Fitting a nanobody to the strands and loops of HutD

This site on HutD, a protein from Bacillota, posed a problem of mixed chemistry. Charged arginines, small polar side chains and aromatic rings lay close together across strands and loops. A binder had to cover the nonpolar surfaces while leaving no buried charge or backbone group without a partner.

The target sequence was: MNMTYEIELIKKHQLQTNRWSGGTTTQLAIYPKDAIYSNEGNFTWRLSSARVEVEESVFTPLPNIQRVLMIIEGELLLQHQGHHKSILKPFDQDRFSGSWTTKSVGF

The starting nanobody was: QVQLVESGGGLVQSGDSLRLSCTASGRTSSIYPMGWYRQAPGKRRELVADITRGGSARYADSVKGRFTISRDNTKDTVYLQMNSLKPEDTAVYYCNANENRPDGIYWGKGTQVTVSS

Predicted structure:
Amino acid sequence: MNMTYEIELIKKHQLQTNRWSGGTTTQLAIYPKDAIYSNEGNFTWRLSSARVEVEESVFTPLPNIQRVLMIIEGELLLQHQGHHKSILKPFDQDRFSGSWTTKSVGF
Amino acid sequence: QVQLVESGGGLVQSGDSLRLSCTASGRTSSIYPMGWYRQAPGKRRELVADITRGGSARYADSVKGRFTISRDNTKDTVYLQMNSLKPEDTAVYYCNANENRPDGIYWGKGTQVTVSS
């Protein structure tokens, strides 16, 4: 027996955009659909998009979360302390642990 | 590392005023905006108002002209003055704070505001 699935339609006007000092972050989707994102959040997965308006930023640690970051516009250096660095051009991706200390530097 | 504690909710009649407050403690120097979201039963949590450390405020269209957000940076406290309350304002109001970096998001436990006709 296959698992039951649901389809969730999220329109642009329903998106929640949070402000931070170097830009904005818009949540596009979160699962379960009633989950509320926080640093301590109980969610299975989350899709977000950020507009970064500063040269450097340090990511908030998200223990026990695996992350995949794709850059859409511009170029980005990701620095994962004690692990690896990635230079990302549009549509490049980097996989990393949310528990790592990660810094981004824009070009 | 940031704790948010709300107060000021309650039951009021349409047309009444109510003032919410929220105090942050812990590593508060990293907080950029603080503010309020609300959630009515069966609805998604939505922005009501927030305000940056520098005093830049934004409001949901449904509350503009009726609600005023203010902030005392020396007390790490944000206030929401809610005037001309309507039954549609009935919700749990959650204090929110975002850090000066992406995805650093904190919530309070919420305070109920109920506006009867």

Structures and outcomes alike were computed rather than measured, with each change in binding reflecting how a structure prediction model judged the interface. Numbering runs sequentially along each chain, without an antibody scheme. Each candidate was made from, and compared with, the best design so far, called the parent. Mutations are always in the binder.

The first candidate carried Arg101→Tyr in CDR3, where the arginine lay against target Thr60 and hydrogen-bonded to it. Modelled with the target, it seemed a weaker binder than the parent. No reliable pose emerged, so one can only suppose that a rigid ring substituted poorly for the long, flexible arginine.

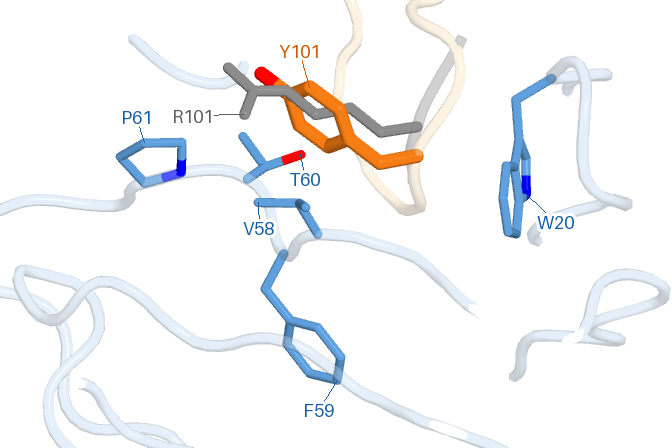
Arg101→Tyr with target Trp20, Phe59 and Thr60, showing the old side chain in gray, the new one in orange and target residues in blue. Throughout, dashed lines are the polar contacts of just the one model drawn; the discussion ignores those that don't recur across predictions.

Asn100→Lys, Ile105→Thr and Tyr106→Gln came together in CDR3. Asn100 had a backbone hydrogen bond with target Ser21, Ile105 rested on target Asn18 and Tyr37, and both Ile105 and Tyr106 bonded to target Asn39. The candidate performed worse than the parent in the prediction. Its placement was uncertain, and no single mutation could be blamed.

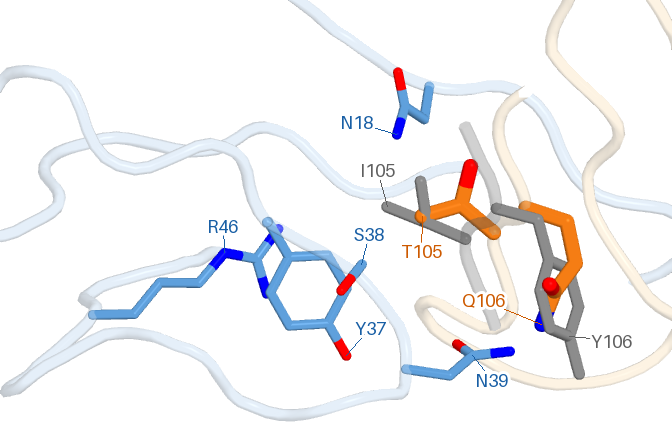
Ile105→Thr and Tyr106→Gln with target Asn18, Tyr37 and Asn39.

Tyr106→Gln was also paired with Ala57→Ile, at a CDR2 position that only grazed target Arg19. This candidate was predicted to bind about as tightly as the parent, which was retained. Ile57 remained peripheral, Gln106 scarcely reached target Asn39, and binder Ile105 lost its backbone pairing with that residue. New hydrogen bonds from binder Ser56 and Asp103 may have compensated.

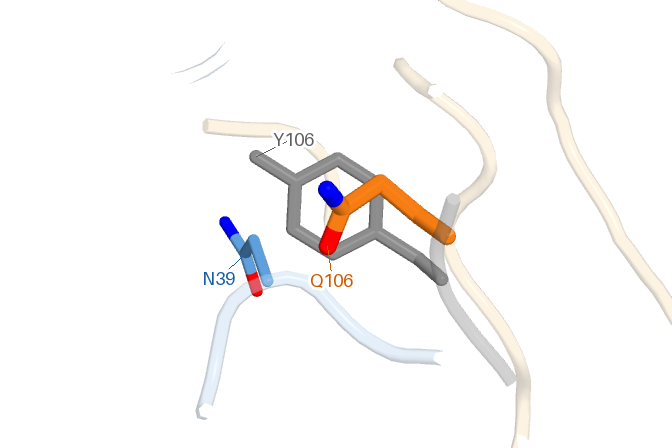
Tyr106→Gln with target Asn39.

Asn100→His and Asp103→Gly altered the contact with target Ser21 and removed a CDR3 aspartate that lay on target Tyr37 and formed salt bridges with target Arg46 and Arg67. The pair left the computed hold on the target looser. The model found no dependable pose. Depriving the arginines of their counter-charge was a plausible cause, though the histidine might have contributed.

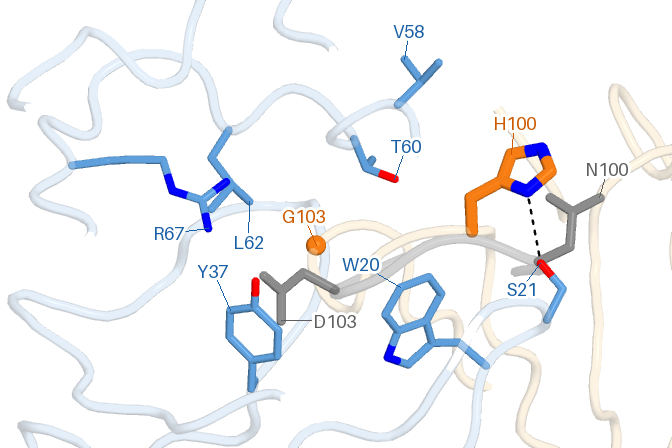
Asp103→Gly and Asn100→His with target Ser21, Tyr37 and Arg67.

Ser56→Gln in CDR2 and Asn98→Ser in CDR3 changed residues that each had a backbone-mediated hydrogen bond with target Arg19. One would expect this candidate to bind about as tightly as the parent, and it was not kept. Gln56 preserved its bond, while the shorter Ser98 only brushed target Asn18 and Arg19, suggesting that the Asn98 bond was dispensable.

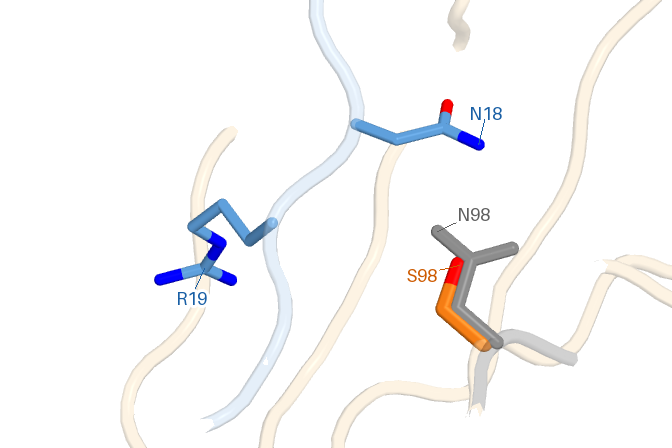
Asn98→Ser with target Asn18 and Arg19.

Pro33→Met in CDR1 and Asp50→Lys in CDR2 also bore on target Arg19, which the proline leaned against and the aspartate held in a salt bridge. Here the binder ended up with far worse predicted binding. There was no trustworthy structure, but turning an acid into a base beside an arginine probably replaced attraction with repulsion, and methionine added bulk nearby.

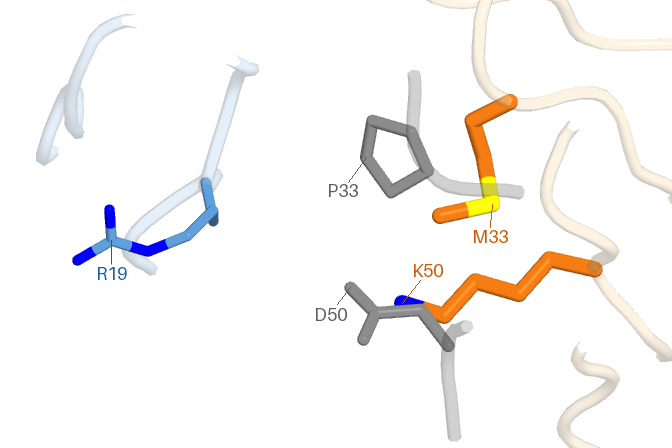
Pro33→Met and Asp50→Lys with target Arg19.

Pro33→Tyr changed that same neighbour of target Arg19 on its own. The modelled candidate appeared to be a weaker binder and did not settle convincingly on the target. Tyrosine can stack well against arginine, but there may have been too little room here.

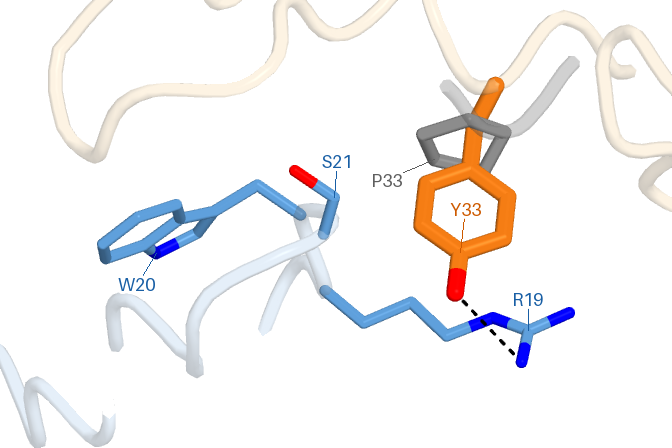
Pro33→Tyr with target Arg19, Trp20 and Ser21.

Arg58→Tyr, Asn100→Asp and Asp103→Lys followed. Arg58, in CDR2, bonded to the backbone of target Thr17 and lay against target Arg19 despite their like charges; the other two served target Ser21 and the Arg46 and Arg67 pair, respectively. Predicted performance fell far below the parent's. With the pose unresolved, a lysine facing those arginines was the obvious suspect, but it was not tested alone.

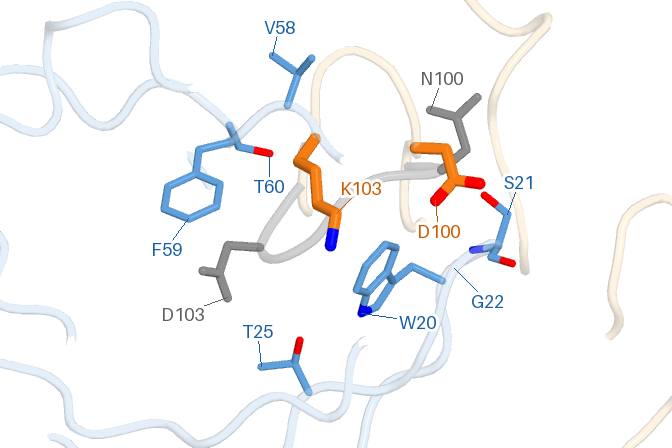
Asp103→Lys and Asn100→Asp, laid onto the parent's pose, with target Trp20, Ser21 and Thr60.

Another candidate combined Thr28→Ile, Pro33→Ala and Ile105→Thr. Thr28, in CDR1, had no steady contact, Pro33 touched target Arg19, and Ile105 touched target Asn18, Tyr37 and Asn39. It was predicted to bind far more tightly and became the parent, with all three mutations carried forward. Ile28 made no lasting contact and Ala33 hardly met target Arg19. Thr105 kept its packing on target Tyr37 and a backbone bond with Asn39. Elsewhere, binder Tyr32 and Ser56 gained contacts with target Arg19, binder Pro102 reached target Phe59, and binder Asn98 lost its hydrogen bond. Smaller side chains perhaps let the loops seat more closely, although the credit could not be divided.

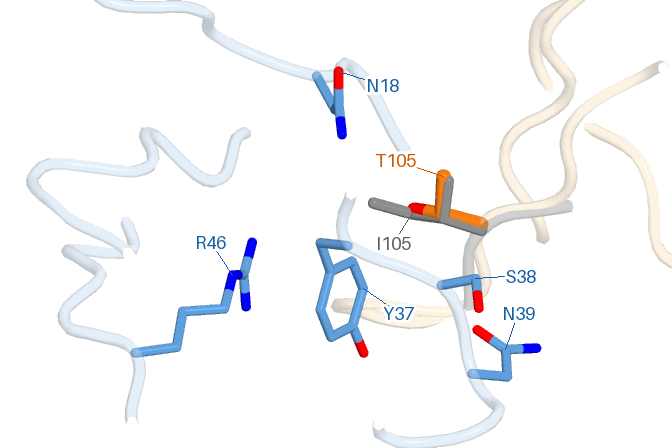
Ile105→Thr with target Asn18, Tyr37 and Asn39.

Tyr32→Arg replaced a CDR1 ring that now spanned target Arg19, Trp20 and Ser21. It left the predicted grip far looser, with no credible pose. The likely costs were the lost aromatic surface and a positive charge brought close to target Arg19.

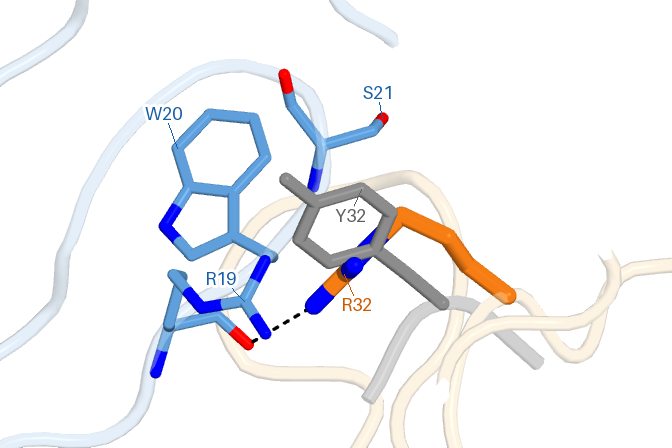
Tyr32→Arg with target Arg19, Trp20 and Ser21.

Gly104→Thr added a side chain where CDR3 had a backbone hydrogen bond with target Thr60. One would expect weaker binding than the parent's. The threonine both packed against and bonded to target Thr60, but binder Pro102 lost target Phe59, Asp103 lost target Arg67, and Thr105 lost its packing on target Tyr37. A local gain had apparently displaced the surrounding loop.

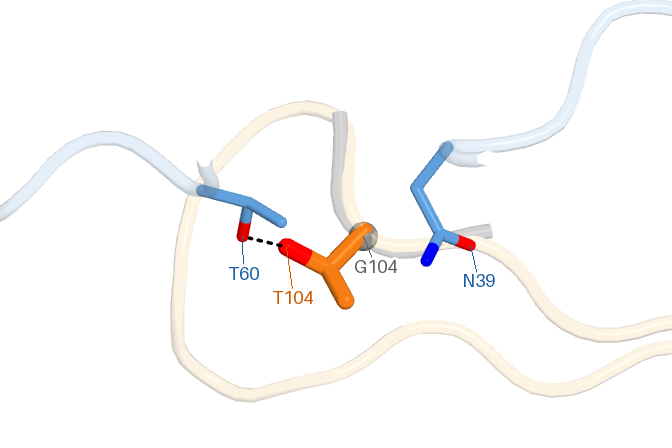
Gly104→Thr with target Asn39 and Thr60.

Gly54→Asp, at a CDR2 position without steady contact, was combined with Tyr106→Gln, which removed the tyrosine bonded to target Asn39. The binder ended up with better computed binding, and both mutations passed into the new parent. Asp54 did not engage the target consistently and Gln106 only skimmed target Asn39, so the contacts did not explain the gain.

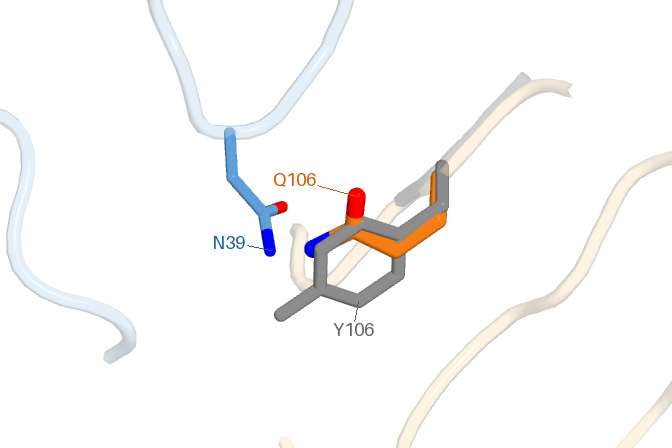
Tyr106→Gln with target Asn39.

Arg101→Phe replaced an arginine that now rested on target Val58 and Thr60. In the modelled complex, this seemed the weaker binder. The ring made only glancing contact with target Trp20, Val58, Phe59 and Thr60, though binder Glu99 gained a bond to target Asn39. As with tyrosine, a ring probably could not follow this surface as the arginine did.

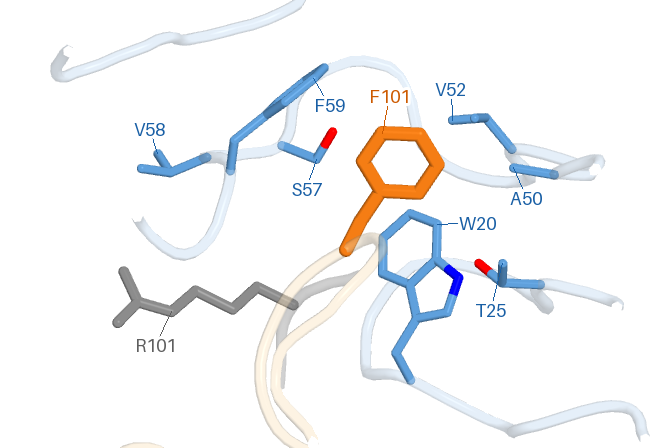
Arg101→Phe with target Trp20, Val58 and Phe59.

Tyr32→Phe, Arg58→Ile and Asn100→Gln changed the ring over target Arg19 to Ser21, the arginine bonded to target Thr17, and the asparagine against target Ser21. The candidate performed far worse in the prediction. Phe32 kept the ring's contacts, Gln100 added backbone pairing with target Ser21, and binder Gln1 bonded to target Glu40. Ile58 still touched target Arg19 but lost the bond to Thr17. That loss may have outweighed relief of the like-charge contact, though the other mutations could not be cleared.

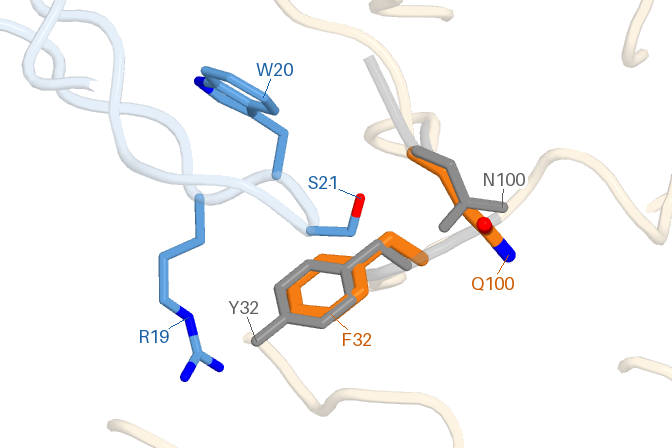
Tyr32→Phe and Asn100→Gln with target Arg19, Trp20 and Ser21.

Asn100→Lys was then made alone, at the residue that packed on target Ser21 and shared a backbone bond with it. The candidate was predicted to bind more tightly and became the parent. Lys100 kept those contacts and added a backbone-to-backbone bond with target Ser21, while binder Thr105 reached target Ser38. No salt bridge appeared, so better seating of the loop was a likelier cause than charge pairing. Glutamine had made the same bond in a poorer candidate, and this lysine had been part of an unfavorable trio on the starting design, so context evidently mattered.

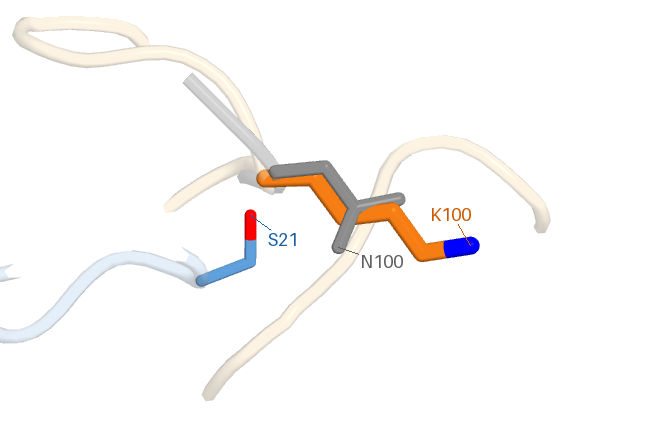
Asn100→Lys with target Ser21.

Gly104→Asp put an acid in place of the glycine bonded to target Thr60. It left the computed hold far looser. Asp104 bonded to target Asn39 and touched Thr60, but binder Lys100 lost its backbone pairing, Pro102 again lost target Phe59, and Asp103 again lost target Arg67. The resemblance to threonine suggested that the loop had little room for a side chain here.

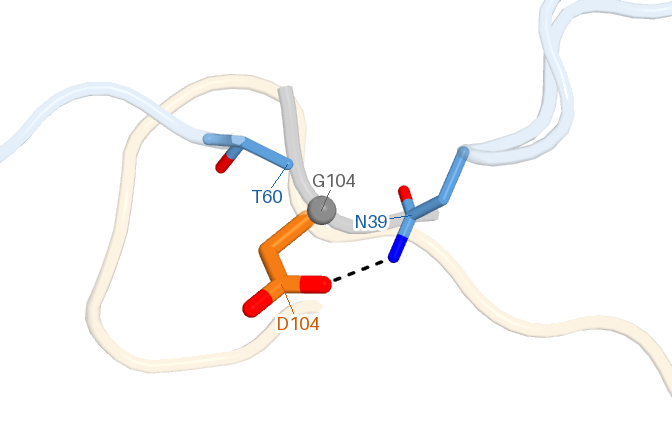
Gly104→Asp with target Asn39 and Thr60.

Asp50→Ser and Pro102→Phe removed the salt bridge to target Arg19 and enlarged a CDR3 residue lying on target Trp20 and Phe59. One would expect far weaker binding from this candidate. Phe102 kept that packing, reached target Ala50, and paired its backbone with target Val58 and Thr60. However, Ser50 made no steady contact, and binder Ser56 and Arg58 lost their bonds to target Arg19 and Thr17. Extra CDR3 contact apparently could not make up for loosening CDR2.

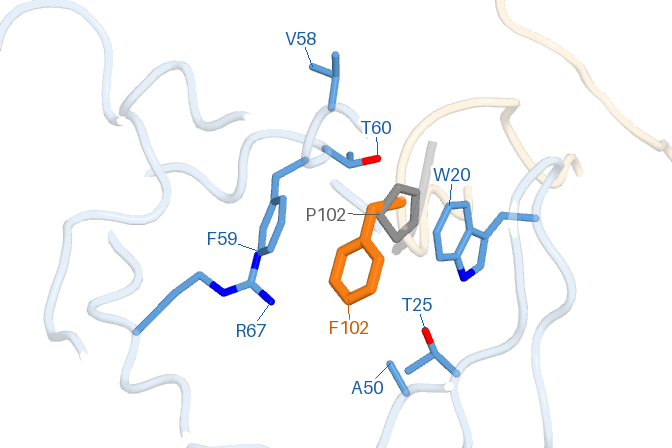
Pro102→Phe with target Trp20, Ala50 and Phe59.

Asn98→Phe and Arg101→Met replaced polar residues resting on target Asn18 and on target Val58 and Thr60, respectively. The binder ended up far worse in predicted binding. Phe98 still touched target Asn18, while Met101 packed on target Val58 and Phe59 instead of Thr60. These modest shifts did not account for so large a decline, although it fitted the earlier losses on replacing Arg101.

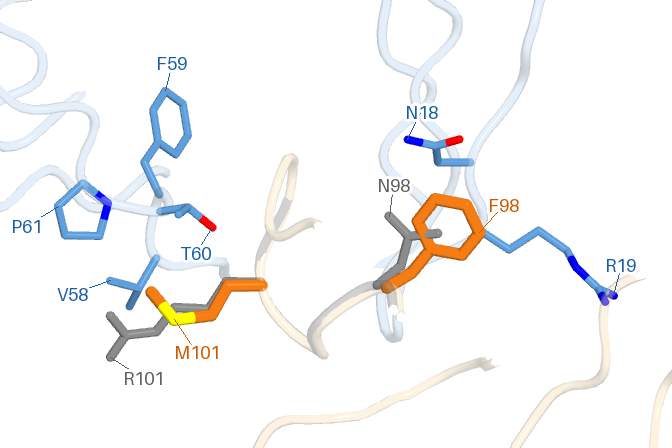
Arg101→Met and Asn98→Phe with target Asn18, Val58 and Phe59.

The best design overall carried Thr28→Ile, Pro33→Ala, Gly54→Asp, Asn100→Lys, Ile105→Thr and Tyr106→Gln. It had a confidently modelled interface and was predicted to bind far better than the start.

Its sequence was: QVQLVESGGGLVQSGDSLRLSCTASGRISSIYAMGWYRQAPGKRRELVADITRDGSARYADSVKGRFTISRDNTKDTVYLQMNSLKPEDTAVYYCNANEKRPDGTQWGKGTQVTVSS

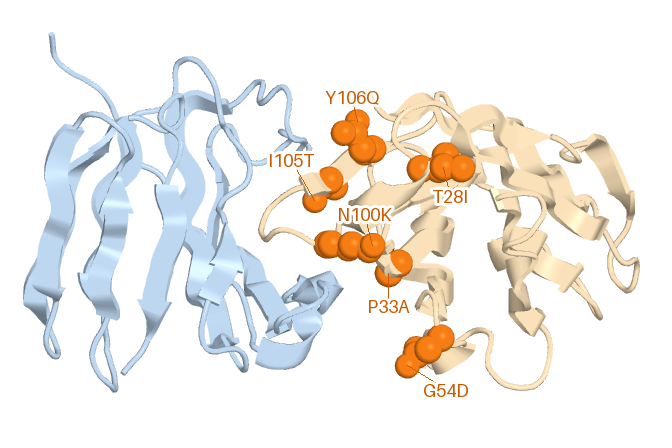
The whole final complex, with the target pale blue, the binder pale orange and the side chains that differ from the start as orange spheres.

The predictions favored a binder that met the target's arginines with acids: Asp50 for target Arg19, and Asp103 for target Arg46 and Arg67. They also favored keeping Arg58 bonded to target Thr17, though all three binder residues were changed only in combination. Single mutations supported Tyr32 across target Arg19 to Ser21, Lys100 at target Ser21, Arg101 along target Val58 and Thr60, and glycine at 104. The best design also kept Pro102 on target Trp20 and Phe59, with a small residue at binder position 33 and a compact polar one at 105. Its framework residues Tyr37, Arg44, Arg45 and Trp107 supplied untested contacts with target Asn18, Glu8, Gln16 and Ile36.

The changes to avoid, by these predictions, were positive charge at binder positions 32, 50 or 103, bulk at 33, a hydrophobic replacement at 101, and a side chain at 104. New contacts tended to count for little when they came at the expense of the salt bridges and backbone bonds around them.